# Tuning a minibinder against ribulose-phosphate 3-epimerase

The starting design was a 92-residue minibinder with four helices and one strand, aimed at a ribulose-phosphate 3-epimerase from the Terrabacteria group.

Target sequence: MLLCPSMMCADYGNLRSEVQALDAAGADVFHCDVMDGSFVPNIAMGLMDIKAVRSATNKPVDCHLMIEEPSRSVNLFLDAGVDLIYIHPESERYCVKTLAAIRDGGAKAGIAINPDTSIASVEELLNEVDYVMVMTVNPGFAGQAFIEF

Starting binder: MSEEEIAERNLDRAFDVIVEILRRLGFKLTDEDVEELRERLKEALREARRQGFDMVYIRIPWDELIEYLIKQNPDNVSLILRLSEEIKKKLQ

In silico complex, binder last:
């Protein structure tokens, strides 16, 4: 089991020291939840936040894009130096190209699914992903854990 | 329904999605293997929640899982025809 703290819950007045403390405490991956206020009714983490996290640790940084039309901005996240990008199958019509662009940009590509996600909507995407992230609970604020097979 | 019960129900539903996808791809998954893995995931979820984690994600290294399953079932021609170019490279 990997320890993957969510940076959305960090103290943004002290983000660098929060990342360094979590790194020293044994965090395995630094998880960045990006929300645009359109795909989900919340707005969180921008590129400046992700760059701050990236600069504060050598450990993997991933991002979960809860945004409409991620194809419009995925290159900005690649340029920020993230190691893995998750998108939602529902977030745009032709996700296959976005997933391929993530991999071509040198990062791992993933899709995020929840219990309500249609199997048909994801089946054809699976050839273009390295990771599938399964959301098991509604979003919270406490630390997060990823279960890896 | 408690928060723990909701989380385990959501895990069950999400896991069922993954199992169905794997079966549609042609993998022969026994009910015993599926149930064993489901219970391992539930135990991990319970332990994470006991440690104070309210949100737990399951991360599946999909390419590695598919590669493993193909090696266990080398005669599945339909799976080979449906593989992405990246997975085919890993199988060489």
């Amino acid at each position: 089991m990997l320890l993957c703290p969510s940076m959305m819950c960090a103290d943004y007045g002290n983000l660098r020291s929060e990342v360094q403390a979590l790194d020293a405490a044994g965090a395995d991956v630094f998880h960045c939840d990006v929300m645009d206020g359109s795909f989900v009714p919340n707005i969180a983490m921008g590129l400046m936040d992700i760059k701050a996290v990236r600069s504060a640790t050598n450990k993997p940084v991933d991002c979960h894009l809860m945004i409409e039309e991620p194809s419009r901005s995925v290159n900005l996240f690649l340029d920020a130096g993230v190691d893995l990008i998750y998108i939602h199958p529902e977030s745009e019509r032709y996700c296959v190209k976005t997933l391929a662009a993530i991999r071509d940009g040198g990062a791992k590509a993933g899709i995020a699914i929840n219990p309500d996600t249609s199997i048909a909507s994801v089946e054809e995407l699976l050839n273009e992903v390295d990771y599938v992230m399964v959301m098991t609970v509604n979003p919270g604020f406490a630390g997060q854990a990823f279960i890896e097979f | 329904m408690s928060e723990e019960e909701i989380a385990e129900r959501n895990l069950d539903r999400a896991f069922d999605v993954i199992v169905e996808i794997l079966r549609r791809l042609g993998f022969k998954l026994t009910d015993e293997d599926v149930e064993e893995l489901r219970e391992r995931l539930k135990e991990a979820l319970r332990e994470a929640r006991r440690q104070g984690f309210d949100m737990v994600y399951i991360r599946i290294p999909w390419d590695e899982l598919i590669e493993y399953l193909i090696k266990q079932n080398p005669d599945n021609v339909s799976l080979i025809l449906r593989l992405s170019e990246e997975i085919k490279k890993k199988l060489q």

The binder's strand, residues 57–61, paired backbone to backbone with target V132 and V134 on one side and A145 and I147 on the other. Helix 1 lay across target P115, I119, V122 and L126, while binder W62 nestled against target L126 and V129. All structures and outcomes here were computed by structure prediction, not measured.

## 1. F53Y, M55S, Y57R

Binder loop residues F53 and M55 both touched target Q144, while Y57 sat against target H31, M133, M135 and F146. With these mutations in place, the binder was predicted to underperform the start. No reliable pose emerged. Putting a charge beside the target's methionines may have been costly, though the loop also became more polar.

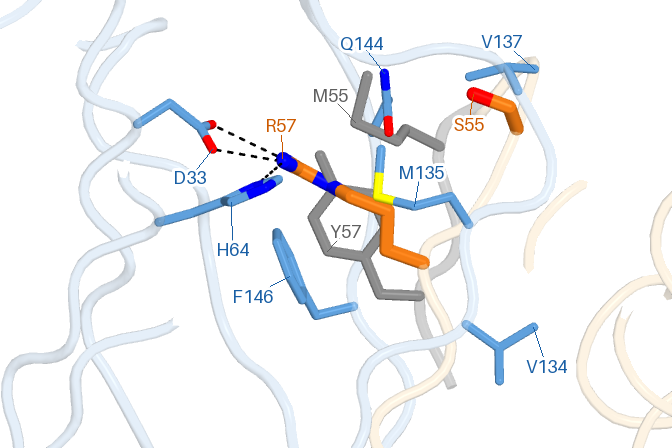
Y57R and M55S near target M135, V137, Q144 and F146, with old side chains gray, new ones orange and target residues blue. In every panel, a dashed line is a polar contact in that particular model; the text follows the consensus of the predictions, so the two can differ.

## 2. M55P, I58V, R59V, I60L

Binder M55 leaned on target V137 and Q144; along the strand, I58 touched target T136, R59 target Y131 and F146, and I60 target V132 and F149. Binding was expected to increase, and this mutant became the best design so far.

V59 packed against target Y86, Y131, M133 and I147, and L60 against target V134 and F149. V58 kept its backbone pairing, while P55 only grazed the surface. Valine favors strands and plausibly suited those nonpolar neighbors better than arginine, but no mutation was tested alone.

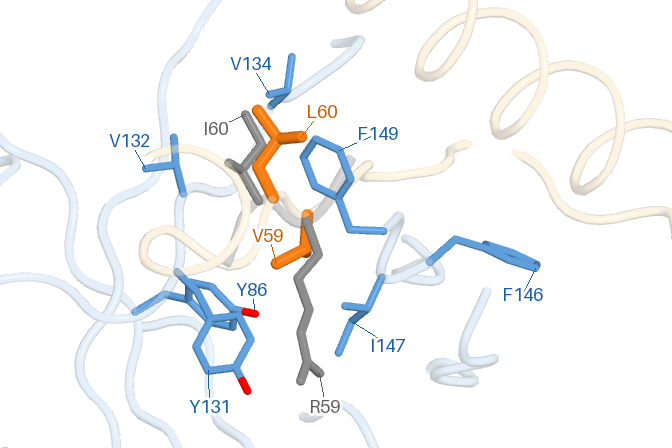
R59V and I60L among target Y86, Y131, V134 and F149.

## 3. L65F, L83F, K90R

Binder L65 touched target F149, L83 brushed target N127, and K90 formed a salt bridge with target E124. The trio seemed to help predicted binding and was carried forward.

F65 stayed on target F149, now joined by binder Y68, so an aromatic cluster may have contributed. F83 remained marginal and R90 had no steady partner in this model.

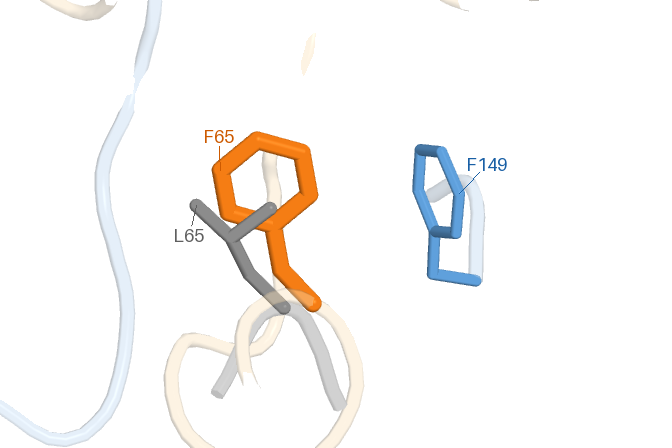
L65F beside target F149.

## 4. I18S, I21L, R24E, A48M

In helix 1, I18 touched target I113, I21 covered target I119, V122, E123 and L126, and R24 paired with target E123. Binder A48 met target M1. The mutant was predicted to fall far short of the best design so far.

It could not be placed confidently. Serine probably gave up hydrophobic packing, and glutamate would set like charges against each other at target E123.

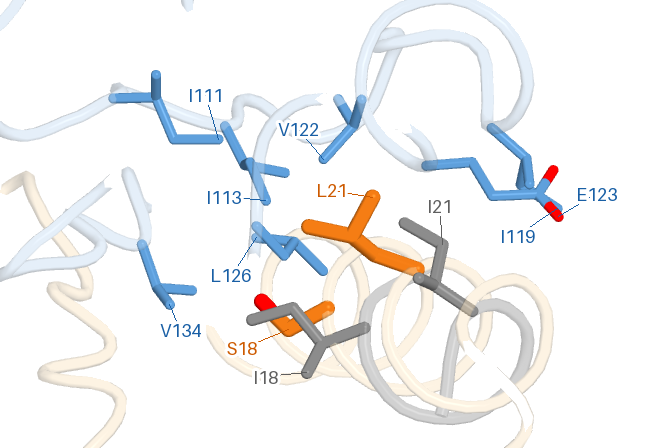
I21L and I18S laid onto the earlier pose, near target I113, I119, V122 and L126.

## 5. L11F, I21D, R24A

Binder L11 rested on target V134 and T136, I21 on the target's I119–L126 helix, and R24 on target I119 and E123. Binding was expected to drop sharply, and the pose was uncertain. Aspartate is a likely misfit on a greasy patch bordered by glutamate, and alanine cannot supply the salt bridge.

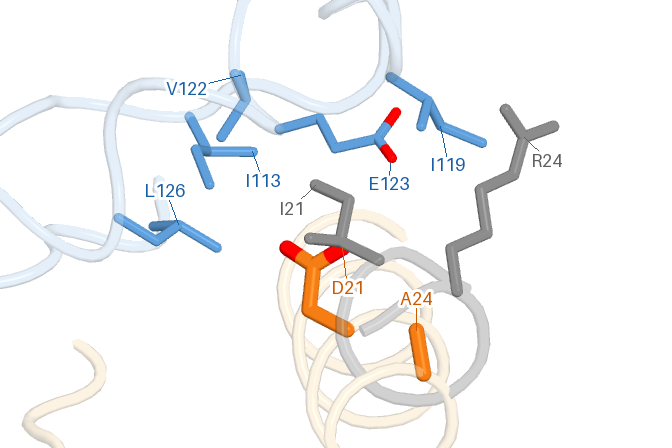
I21D and R24A laid onto the earlier pose, facing target I119, V122, E123 and L126.

## 6. V17A, L41I, R82K

Binder V17 packed against target I113 and L41 against target E148, while R82 made a backbone hydrogen bond to target N127. These mutations seemed to hurt predicted binding.

K82 kept that bond, but A17 merely brushed target I119 and I41 lost steady contact. The salt bridge from binder R40 to target E148 also disappeared. Thinner packing from both helices probably explained the decline.

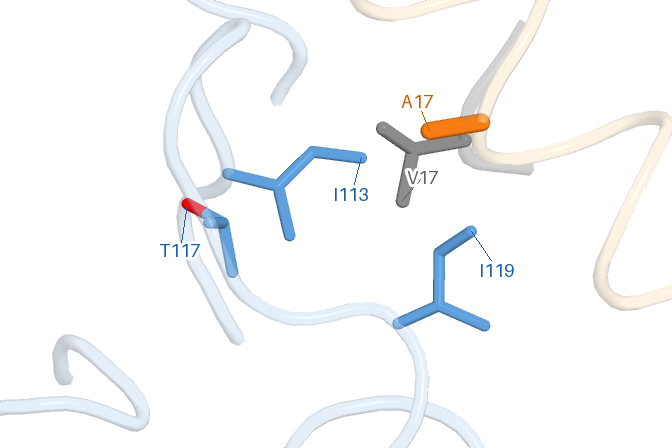
V17A near target I113, T117 and I119.

## 7. N10L, A48V, R82F

Binder N10 touched target P115 and hydrogen-bonded to the backbone of target T136. A48 sat by target M1, and R82 by target N127. The mutant was predicted to do far worse than the best design so far, with no convincing pose. Leucine cannot make asparagine's side-chain hydrogen bond, which is one possible cause.

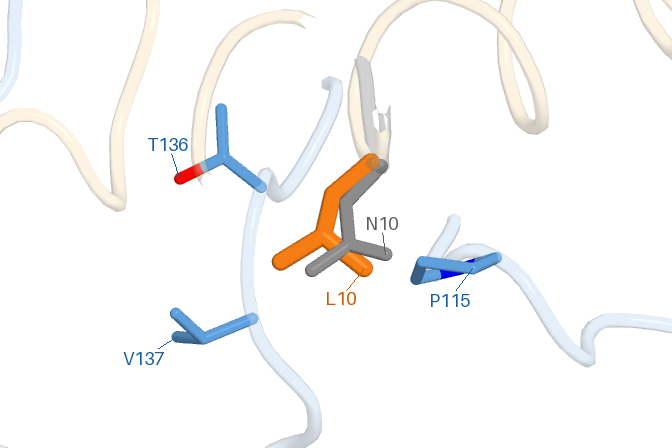
N10L laid onto the earlier pose, beside target P115, T136 and V137.

## 8. L41I, Y57F, V58A

Binder L41 touched target E148, and V58 target F146. Y57 packed among target H31, H64, M133 and M135, hydrogen-bonding to target D33 and the backbone of F141. Binding was expected to decrease steeply.

F57 kept some packing but lost those bonds and its backbone pairing with target Q144 and F146. A58 let go of target F146, and I41 again lacked a steady contact. The strand may have loosened, with the ring still taking up room but no longer anchored.

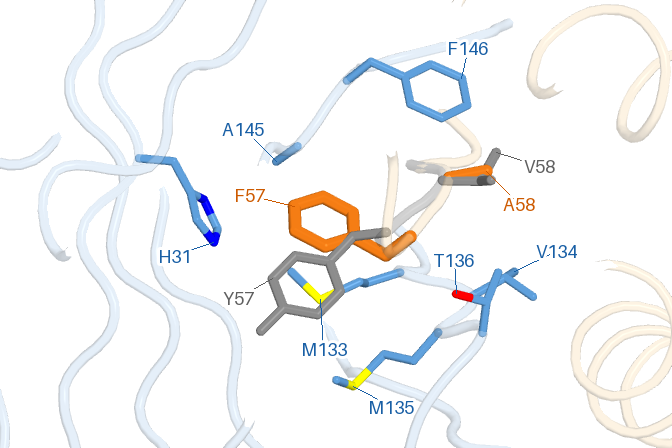
Y57F and V58A with target H31, M133, M135 and F146.

## 9. R13Y, A14L, V56F, V58L

Binder R13 formed a salt bridge with target D116, and A14 lightly touched the stretch around target P115. V56 packed on target V137 and G143, and V58 on target F146. The set seemed to hurt predicted binding badly.

Y13 hydrogen-bonded to the backbone of target P115, L14 pressed against target I113–P115, F56 reached target P139 and A142, and L58 met target I147. Binder V17 and L37 meanwhile lost target I113 and F149. The added bulk may have displaced existing packing, though the contacts gave no clear explanation.

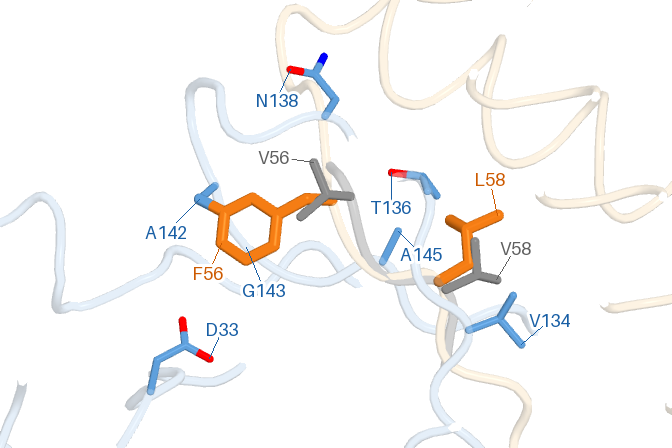
V56F and V58L near target V134, T136, A142 and G143.

## 10. R13Q, A14D, L37Y

Binder R13 and A14 faced the target loop around P115, and L37 touched target F149. The mutant was predicted to trail the best design so far by a wide margin. No dependable pose was found. Aspartate may have been hard to accommodate in the close quarters by target I113 and V134.

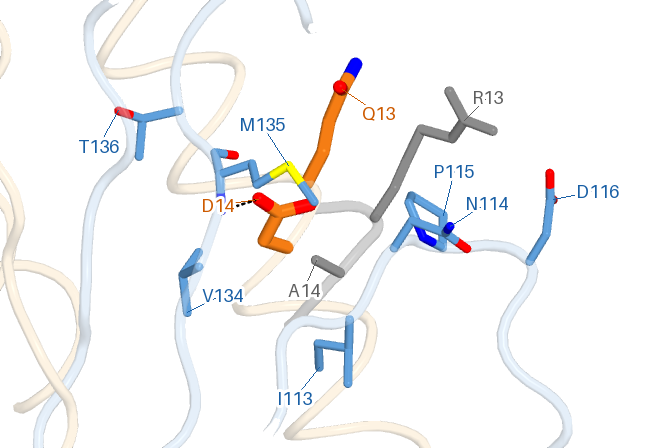
A14D and R13Q laid onto the earlier pose, near target I113, P115, D116 and V134.

## 11. I21P, L45M, F65N, F83M

Binder I21 spanned target I119 to L126, L45 touched target F146, F65 touched target F149, and F83 skimmed target N127. Binding was expected to weaken greatly.

The binder adopted a different pose. P21 retained only target I119, M45 and N65 made no steady contact, and M83 settled on target L126, V129, D130 and V132. Proline probably disturbed helix 1, while asparagine removed aromatic packing.

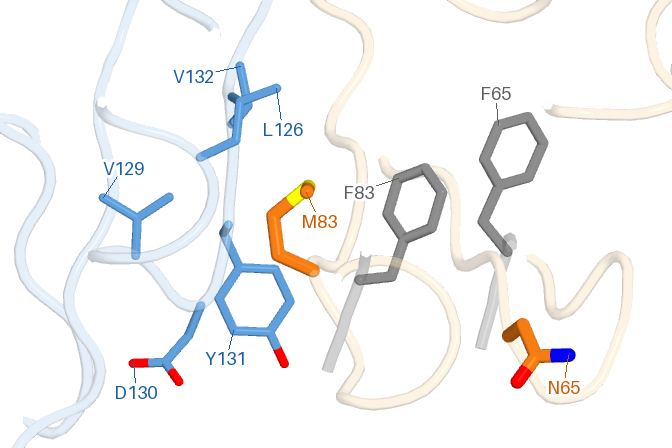
F83M and F65N, with the old binder laid onto the new pose, and target L126, V129 and V132.

## 12. L11A, E47I, F65Y

Binder L11 covered target V134 and T136, E47 touched target M1, and F65 lay against target F149. These changes seemed very damaging to predicted binding and left the pose unresolved. With phenylalanine at 11 also in an unfavorable set, leucine's size may have suited that spot, but neither change was isolated.

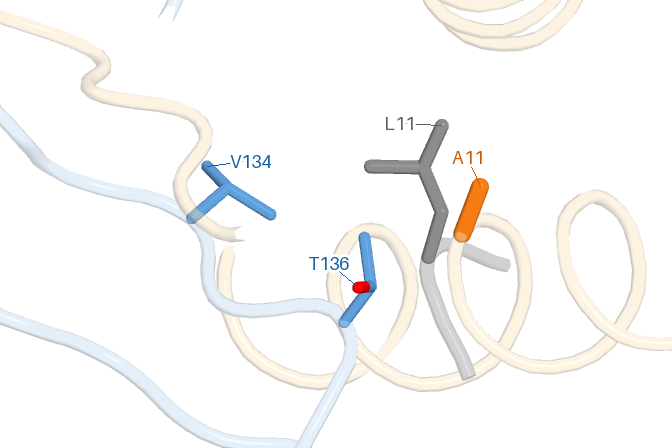
L11A laid onto the earlier pose, beside target V134 and T136.

## 13. V56Q, Y57G, L91N

Binder V56 touched target V137 and G143, Y57 reached in toward target H31, D33, M133 and M135, and L91 had no steady partner. The mutant was predicted to outbind the best design so far, and replaced it.

Q56 packed against target M135, F141 and A142, while G57 made backbone hydrogen bonds to target Q144 and A145. N91 stayed clear, and the salt bridges to target D116 and E148 were lost. Tyrosine was therefore dispensable in this combination. Perhaps removing the ring let the target's 141–145 segment settle around the strand, which arginine or phenylalanine would not allow.

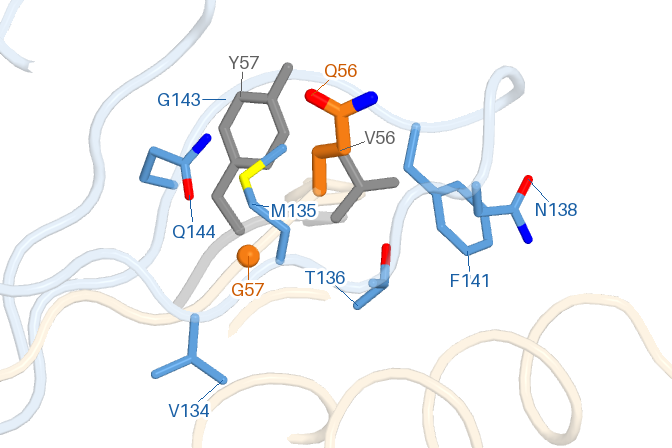
Y57G and V56Q with target M135, T136, F141 and Q144.

## 14. R40W, D54Y, P61F, R90I

Binder R40 hydrogen-bonded to the backbone of target E148, D54 paired with target A142, and P61 touched target Y131, I147 and F149. R90 now bonded to the backbone of target L126, N127 and V129, despite the like charge of target R103 nearby. Binding was expected to fall substantially.

W40 kept only target F149, Y54 grazed target G143–A145, F61 touched target Y131 and E148, and I90 lost steady contact. Losing hydrogen bonds at several sites probably outweighed any new packing.

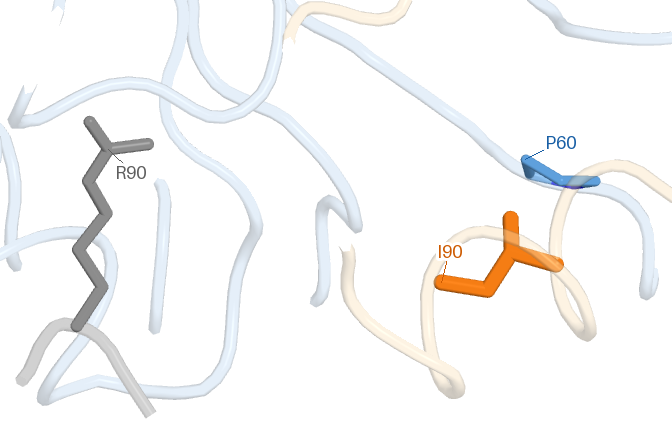
R90I, with the old binder laid onto the new pose, and target P60.

## 15. L11F, L60D, P61G

Binder L11 and L60 both packed on target V134. L60 also touched target F149, as did P61. The trio seemed to hurt predicted binding severely, and no confident placement emerged. Aspartate would likely bury a charge between hydrophobic residues, and glycine would surrender proline's packing and rigidity.

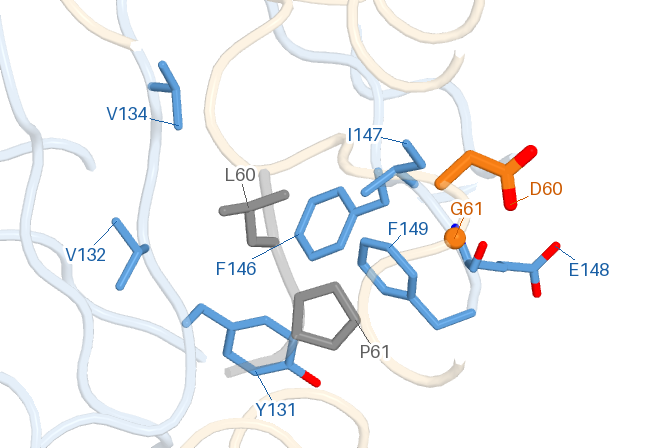
L60D and P61G laid onto the earlier pose, among target Y131, V134, I147 and F149.

## The overall best design

Mutant 13, which also carried the mutations of mutants 2 and 3, was predicted to bind far better than the start, with a confidently modelled interface.

Final binder: MSEEEIAERNLDRAFDVIVEILRRLGFKLTDEDVEELRERLKEALREARRQGFDPQGVVLPWDEFIEYLIKQNPDNVSLILRFSEEIKKRNQ

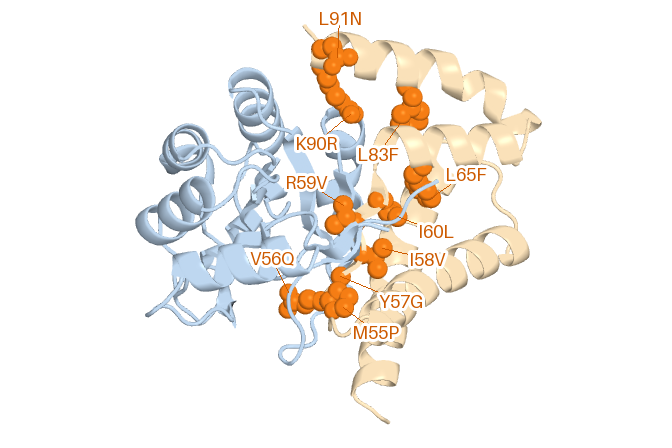
The final complex, with the target pale blue, the binder pale orange and side chains changed from the start as orange spheres.

## What the target wants

Mutations always came in groups, so individual preferences remain inferences. The predictions favored a binder strand paired with target V132–T136 and G143–I147, carrying glutamine and glycine at 56 and 57, then compact nonpolar V58, V59, L60 and P61.

On helix 1, they favored L11 against target V134, a small A14, and aliphatic V17, I18 and I21 over target I113 and the I119–L126 helix. Binder W62 covered target L126 and V129, while F65 and Y68 met target F149. Polar contacts sat around this core: binder N10, R40 and R90 bonded to target backbone, and R24 paired with target E123.

The predictions argued against acidic residues at binder 14, 21, 24 or 60, proline within helix 1, resizing L11 or V58, and trading the rim's hydrogen bonds for hydrophobic bulk.